Client: The target is the bacterial transcription regulator PadR N-terminal domain-containing protein: MPKEYLGEFEELVLTLVAALQEDAYGAAITDEIENRLKREVNLSAVHVTLYRLQDKGFIKSALGGATGERGGRRKRIYTVTSAGMAMLRAMKEARLDLWKMIPQLKTSGA

The starting antibody Fv is: VH: QVQLQESGPGLVKPSETLSLTCTVSGFSVDQALWHWVRQAPGKGLEWLGVIPPGDSGLYNTPFTSRLTISVDTSKNQFSLKLSSVTAADTAVYYCARESGYAFDHWGQGTLVTVSS VL: EIVLTQSPDFQSVTPKEKVTITCRASQSVRSKLHWYQQKPDQSPKLLIKHASQLVSGIPSRFSGSGSGTDFTLTINSLEAEDAATYYCQQSNSFPTTFGQGTKLEIK

Here is the predicted structure of the unmutated complex.
């Protein structure tokens, strides 16, 4: 069991790093939050969160190769570590356990 | 091993822009979150903002219209510009590195006085 | 904005005694609370992170405890060099904030 679960926004960002695979960079994560969740977010707040997740060892990053975009600017691509995946699984399982306690949603024999 | 050093003018006239630079040695500026914190004479610590490398800064609410934090990776530096200063901006300014949400390395601080 | 209120504002203390400083947050900051020491004309120095984790190189007479809204910094056997101002900082919520400080002086 992890000593402390991630905060809501940290969990959201980590989930999207895992979901976006090779395309997990700050602007793409920001776009997914805004488009799928209808939630306005500051790109800088996403990047702060990514650095904190990396500092905790839940993600790692590397600069991608030059894309041919004007200016030759590279994007920092994030990937989830084994510790990051374990955290996501632990949080999912904890939430599902609590969902099972809701009388209106309780499944028989669950 | 990690060292941070603030530099810039110690005296700034009202309405002008306060400009400071933090030079980082022993660590790459691309690898951490970097903060500016200030302390008015005889007062407590006030957080100004943070810069994630490769993006814009994230600023404390009173400063969103006046504060810019930026990174220069080629010089391994990050900097602060605070526009339209008044006497209330007189303070010791510190740069700091974040590790695990806490500020584990601080510069020595530099006093900036806003005076005519 | 989360307000951190430290107690006491000032304390005059005798060497070798136990000193307790408190920090109360206006709402829960979980364990995202950190303690700093600032001696006159010096920059702050991190002592304790995440409520209770002693930073490498900090003497073991310093300890931290608490979670949620109530936090404590303890100096178990005060030394003269511990005369300083102490600040708590929360990093749970934007914007990060500091307590007003607690000044310790030697009697």
């Amino acid at each position: 069991m992890p000593k402390e679960y991630l905060g809501e926004f940290e969990e959201l960002v980590l989930t999207l790093v895992a979901a976006l695979q090779e395309d997990a960079y700050g602007a793409a994560i920001t776009d997914e939050i805004e488009n799928r969740l209808k939630r306005e977010v500051n790109l800088s707040a996403v990047h702060v969160t990514l650095y904190r997740l990396q500092d905790k060892g839940f993600i790692k990053s590397a600069l991608g190769g030059a894309t041919g975009e004007r200016g030759g600017r590279r994007k920092r691509i994030y990937t989830v570590t084994s510790a990051g995946m374990a955290m996501l699984r632990a949080m999912k399982e904890a939430r599902l356990d609590l969902w099972k306690m809701i009388p209106q949603l309780k499944t028989s024999g669950a | 091993q990690v060292q941070l050093q603030e530099s810039g003018p110690g005296l700034v006239k009202p309405s002008e822009t306060l400009s400071l630079t933090c030079t980082v040695s022993g660590f790459s500026v691309d690898q951490a979150l970097w903060h500016w914190v200030r302390q008015a004479p005889g007062k407590g610590l006030e957080w100004l903002g943070v810069i994630p490398p490769g993006d814009s800064g994230l600023y404390n609410t009173p400063f969103t219209s006046r504060l810019t934090i930026s990174v220069d990776t080629s010089k391994n530096q990050f900097s602060l510009k605070l526009s339209s200063v008044t006497a209330a901006d007189t303070a010791v300014y510190y740069c700091a590195r974040e590790s695990g949400y806490a500020f584990d390395h601080w510069g020595q601080g530099t006093l900036v006085t806003v005076s005519s | 904005e989360i307000v951190l209120t430290q107690s006491p504002d000032f304390q005059s203390v005798t060497p070798k005694e136990k000193v307790t400083i408190t920090c109360r947050a206006s709402q829960s900051v979980r364990s995202k609370l950190h303690w700093y020491q600032q001696k006159p004309d010096q920059s702050p120095k991190l002592l304790i992170k995440h409520a209770s984790q002693l930073v490498s190189g900090i003497p073991s007479r310093f300890s931290g405890s608490g979670s949620g809204t109530d936090f404590t910094l303890t100096i178990n056997s005060l030394e003269a060099e511990d005369a300083a101002t102490y600040y708590c900082q929360q990093s749970n919520s934007f914007p990060t904030t500091f307590g007003q400080g607690t000044k310790l002086e030697i009697k």

Consultant: All structures and binding effects here are computed predictions, not measurements.

Client: With the heavy (HC) and light (LC) chains each numbered sequentially, in which direction does HC A32D push binding?

Consultant: Sharply downward, by prediction. This CDR-H1 alanine grazes target Y51, and with aspartate no reliable pose emerges. A larger, charged group probably fits poorly there.

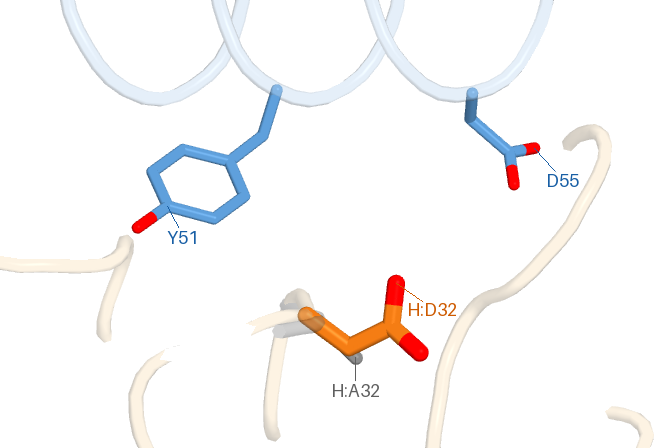
HC A32D on the earlier pose, with the old side chain gray, the new one orange, and target Y51 and D55 blue. Here and below, any dashes link polar atoms that lie close in one sampled model; the description keeps to bonds found in a majority of the models.

Client: Does the antibody bind better with HC Y101G?

Consultant: No, it is predicted to bind far worse. The CDR-H3 tyrosine hydrogen-bonds to target E10 and lies against R52 and K56. Glycine has no side chain for either job, and the binder's placement becomes uncertain.

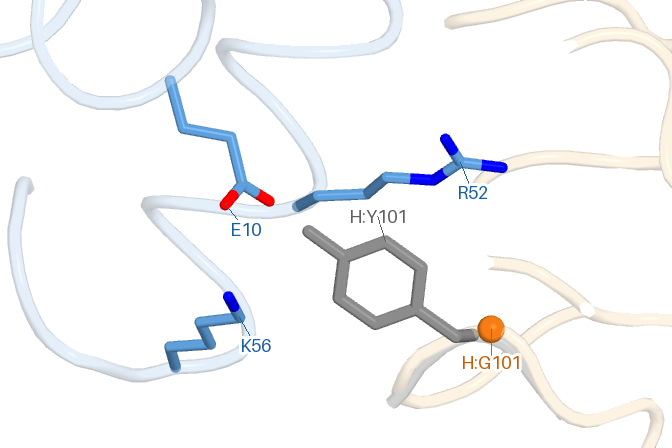
HC Y101G on the earlier pose, with target E10, R52 and K56.

Client: Weaker or stronger with HC S56E?

Consultant: Much weaker, as modelled. This CDR-H2 serine hydrogen-bonds through its backbone to target S44. Glutamate gives no convincing pose, perhaps because so close an approach cannot accommodate a long, charged side chain.

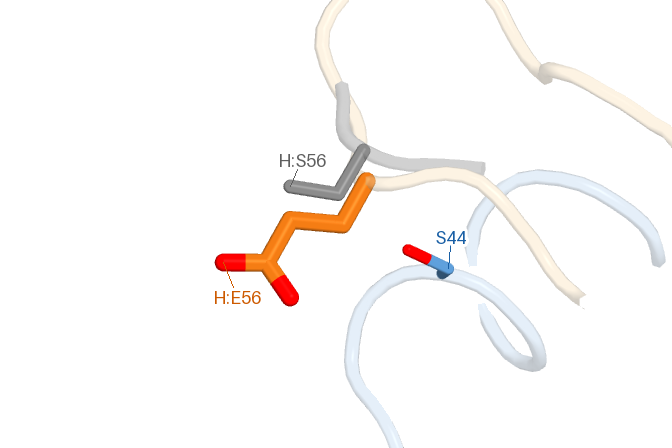
HC S56E on the earlier pose, beside target S44.

Client: Which way does LC R30D move binding?

Consultant: Nowhere much, in the prediction. CDR-L1 loses the arginine's hydrogen bond to the target Y5 backbone, and LC K32 loses its salt bridge to target E4. Both seem dispensable in the starting design, which remains the best so far.

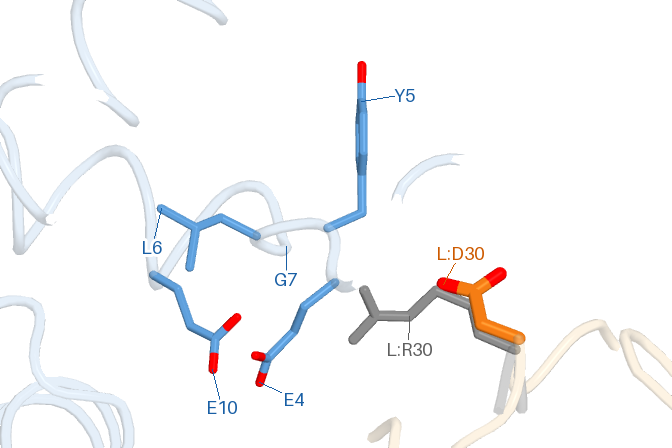
LC R30D with target E4, Y5, L6, G7 and E10.

Client: Is binding better with LC T96I?

Consultant: Yes, predicted binding is far better, and the change is kept. Threonine makes no steady contact from CDR-L3, while isoleucine just reaches target R52. Elsewhere, HC L58 gains packing against target N42, and LC R30 against target E4 and L6, while HC L33 and HC D55 lose theirs against target R52 and S44, respectively. The benefit may come from the interface resettling.

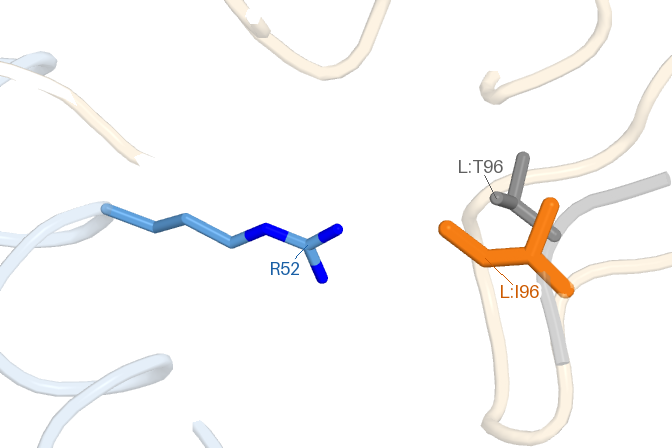
LC T96I beside target R52.

Client: On that design, is HC L33I weaker or stronger?

Consultant: Weaker, by prediction. Leucine in CDR-H1 rests on target V48 and Y51; isoleucine keeps only Y51. Branching nearer the backbone seems to suit this helical surface less well, even though HC V50 picks up target V48.

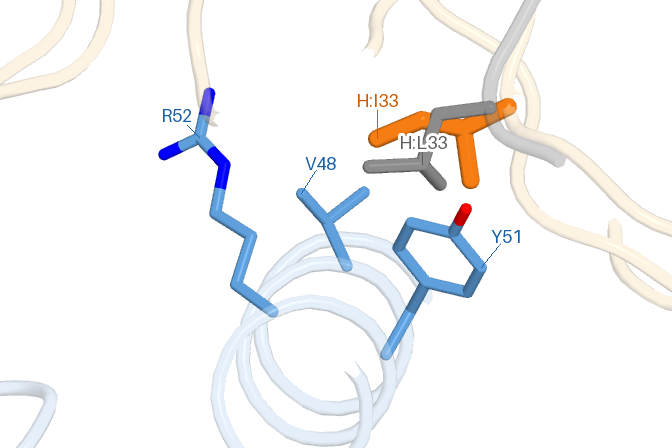
HC L33I with target V48, Y51 and R52.

Client: Where does LC F94W send binding?

Consultant: Steeply downward, as computed. The CDR-L3 phenylalanine sits against target V48 and R52. Tryptophan yields no dependable pose, suggesting that its larger ring lacks room.

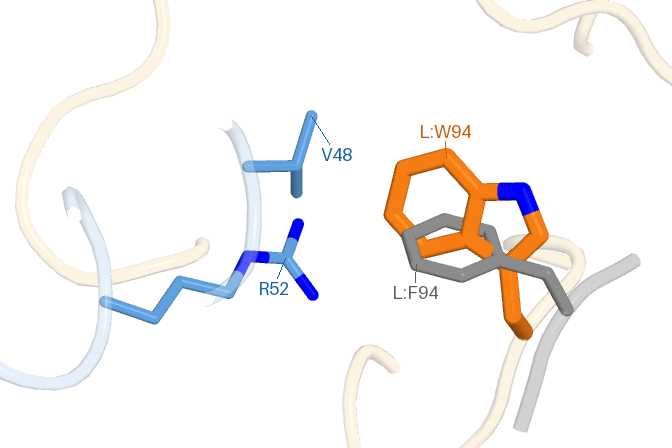
LC F94W with target V48 and R52.

Client: Does HC D55F improve binding?

Consultant: Yes, predicted binding improves, making this the best design so far. The CDR-H2 aspartate both hydrogen-bonds to and packs against target H47. Phenylalanine keeps only the packing, so an aromatic face may suit that histidine better. A close approach between positive charges, LC K32 and target K56, also disappears.

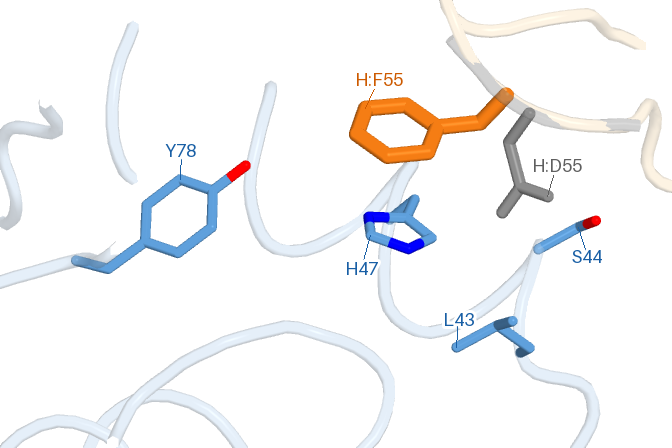
HC D55F with target L43, S44, H47 and Y78.

Client: With that carried forward, weaker or stronger with HC G100I?

Consultant: Weaker, in the prediction. The CDR-H3 glycine only brushes target D55, whereas isoleucine presses against it. Covering a carboxylate with hydrocarbon may cost more than the added contact returns.

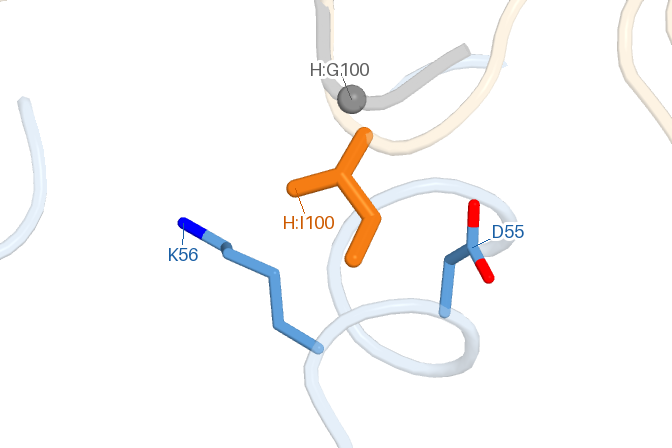
HC G100I with target D55 and K56.

Client: In which direction does LC I96D push binding?

Consultant: Predicted binding stays about level, so isoleucine remains. Both residues skim target R52, which argues against hydrophobic contact explaining the earlier gain. Several heavy-chain backbone bonds and packing contacts shift, possibly offsetting one another.

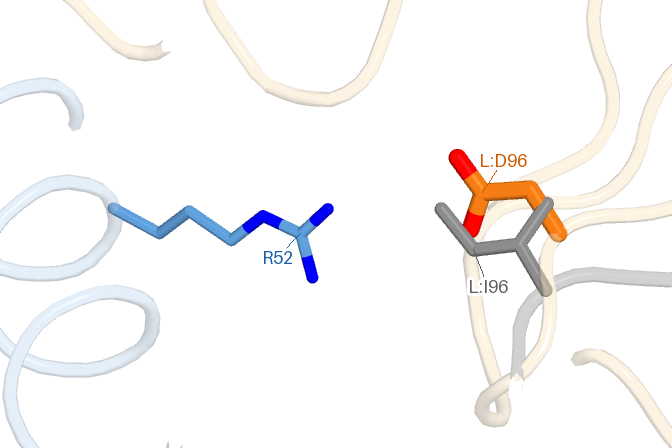
LC I96D beside target R52.

Client: Does the antibody bind better with LC R30N?

Consultant: No, it is expected to bind worse. By this round, arginine lies along target E4, L6 and G7, bonds to the Y5 backbone and forms a salt bridge with E10, though it sits near the like-charged K56. Asparagine merely grazes G7. LC S31 also loses its backbone bond to target E4, and LC K32 switches from E4 to E10. Since aspartate is tolerated in the starting design, arginine may matter only once it has these broader contacts.

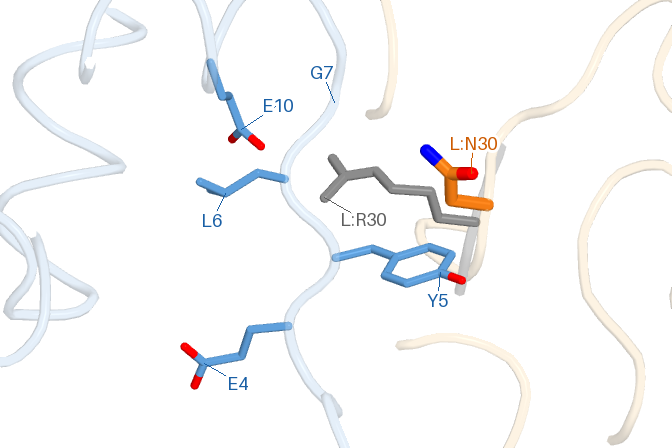
LC R30N with target E4, Y5, L6, G7 and E10.

Client: Weaker or stronger with HC P52M?

Consultant: Weaker, as modelled. Proline fits against target H47 and V48, while methionine trades V48 for Y51. Losing that contact, or proline's stiffening of CDR-H2, could be responsible.

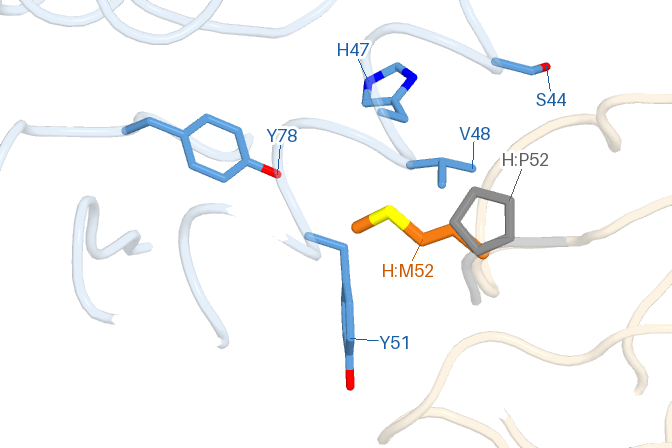
HC P52M with target S44, H47, V48, Y51 and Y78.

Client: Which way does HC E98K take binding?

Consultant: Far downward, by prediction. The CDR-H3 glutamate forms a salt bridge with target R52. Lysine presumably turns attraction into repulsion, and no trustworthy pose remains.

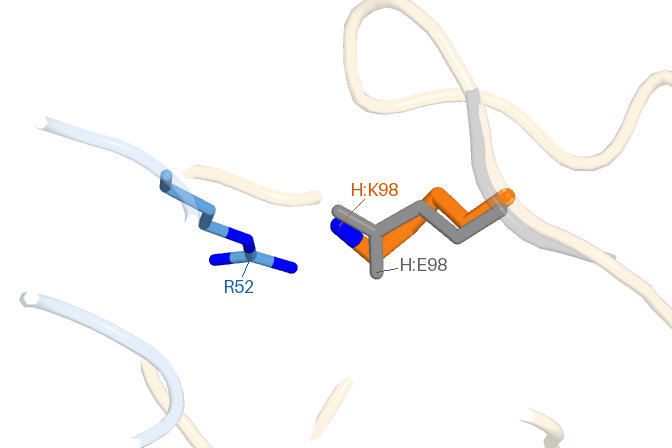
HC E98K on the earlier pose, beside target R52.

Client: Is binding better with HC L58F?

Consultant: No, it is predicted to be about the same, so leucine stays. Either side chain covers target N42, S44 and A45 from CDR-H2, and the ring apparently adds little.

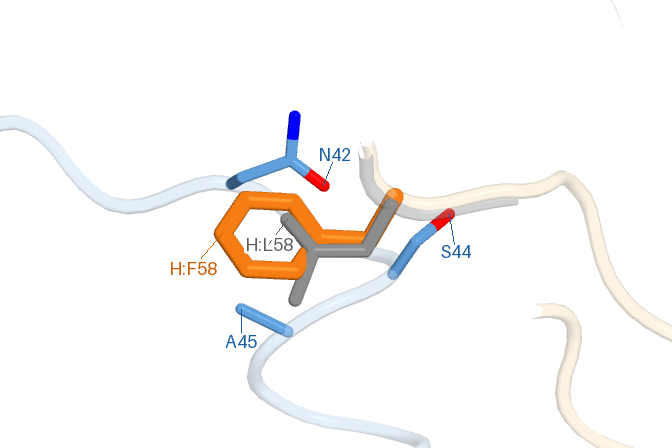
HC L58F with target N42, S44 and A45.

Client: Is HC G57N weaker or stronger?

Consultant: Much weaker, as computed. Glycine's backbone hydrogen-bonds to target S44, and asparagine leaves the pose unresolved. CDR-H2 may need glycine's small size or backbone freedom here.

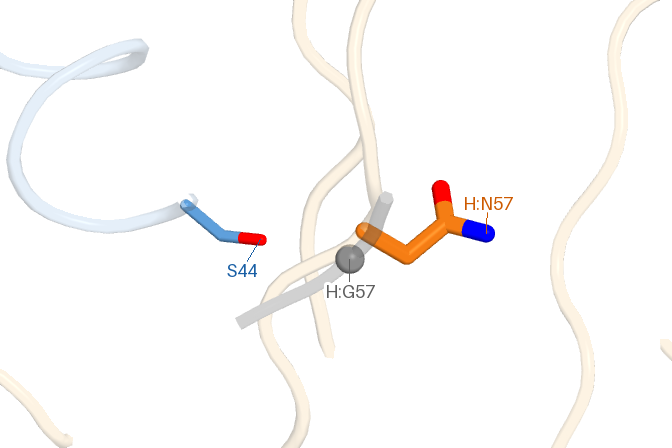
HC G57N beside target S44.

Client: Where does HC Y101H push binding?

Consultant: Predicted binding hardly moves, and tyrosine is retained. Histidine keeps the packing against target R52 and K56 and the hydrogen bond to K56. It loses the bond to target E10, and LC K32 comes close to target K56. The ring seems more important than the E10 bond.

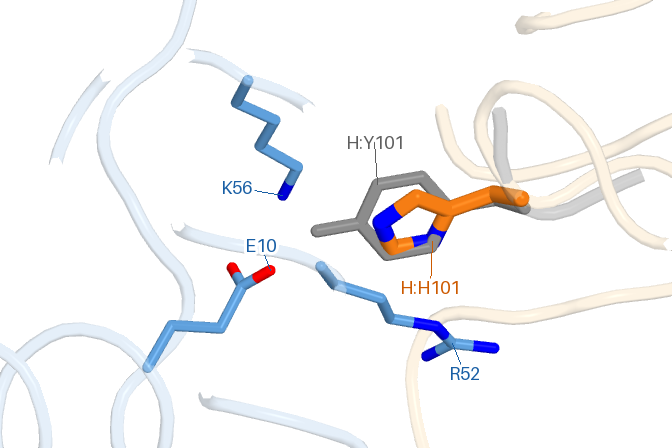
HC Y101H with target E10, R52 and K56.

Client: Does HC G100D give better binding?

Consultant: Yes, better by prediction, and it becomes the best design so far. Like glycine, aspartate makes only glancing contact with target D55. The contacts do not explain the gain, particularly beside another acidic residue.

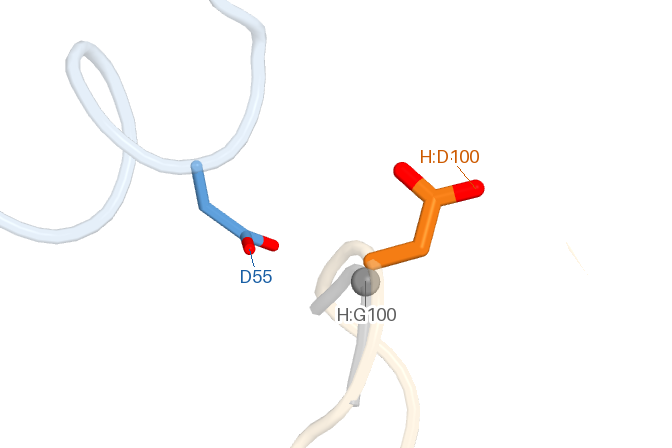
HC G100D beside target D55.

Client: Weaker or stronger with HC Y101W?

Consultant: Far weaker, in the prediction. Tyrosine's contacts with target E10, R52 and K56 give way to a different pose, with tryptophan against target V80, T81 and S82. The double ring is probably too large for the original site.

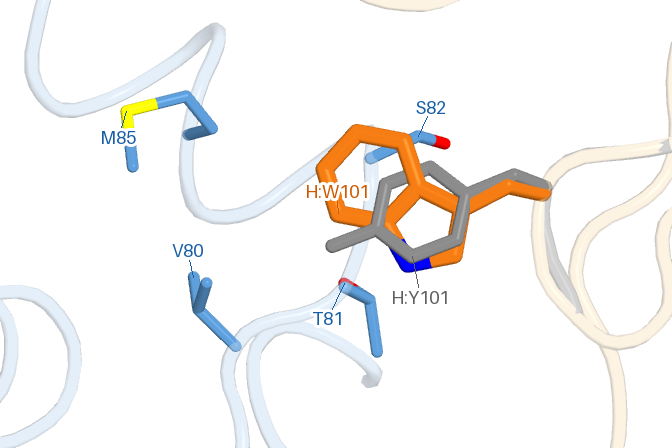
HC Y101W with the old binder laid onto the new pose, near target V80, T81, S82 and M85.

Client: Which design ranks best overall?

Consultant: The one with LC T96I, HC D55F and HC G100D, which has a confidently modelled interface and is predicted to bind far better than the start: VH: QVQLQESGPGLVKPSETLSLTCTVSGFSVDQALWHWVRQAPGKGLEWLGVIPPGFSGLYNTPFTSRLTISVDTSKNQFSLKLSSVTAADTAVYYCARESDYAFDHWGQGTLVTVSS VL: EIVLTQSPDFQSVTPKEKVTITCRASQSVRSKLHWYQQKPDQSPKLLIKHASQLVSGIPSRFSGSGSGTDFTLTINSLEAEDAATYYCQQSNSFPITFGQGTKLEIK

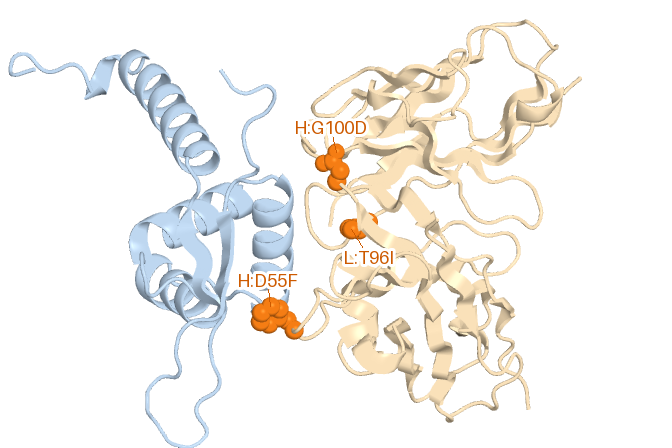
The final complex, with the target pale blue, the binder pale orange and side chains differing from the start as orange spheres.

Client: What does this target want from a binder?

Consultant: The predictions favor closely fitted nonpolar side chains over the target's helical H47, V48 and Y51: leucine at HC 33, proline at HC 52, and phenylalanine at HC 55 and LC 94. They favor small residues at HC 32, 56 and 57, where the backbone bonds to target Y51 or S44. Around target R52 and K56, they prefer glutamate at HC 98 and a single ring, tyrosine or histidine, at HC 101.

In the improved interface, arginine at LC 30 suits the target's N-terminal loop and E10. Aspartate at HC 100 and either isoleucine or aspartate at LC 96 do well for less clear reasons, and HC 58 accepts leucine or phenylalanine. The predictions argue against enlarging the small residues at HC 32, 56 and 57, reversing the charge at HC 98, placing isoleucine at HC 33 or 100, removing the ring at HC 101, or using tryptophan there or at LC 94.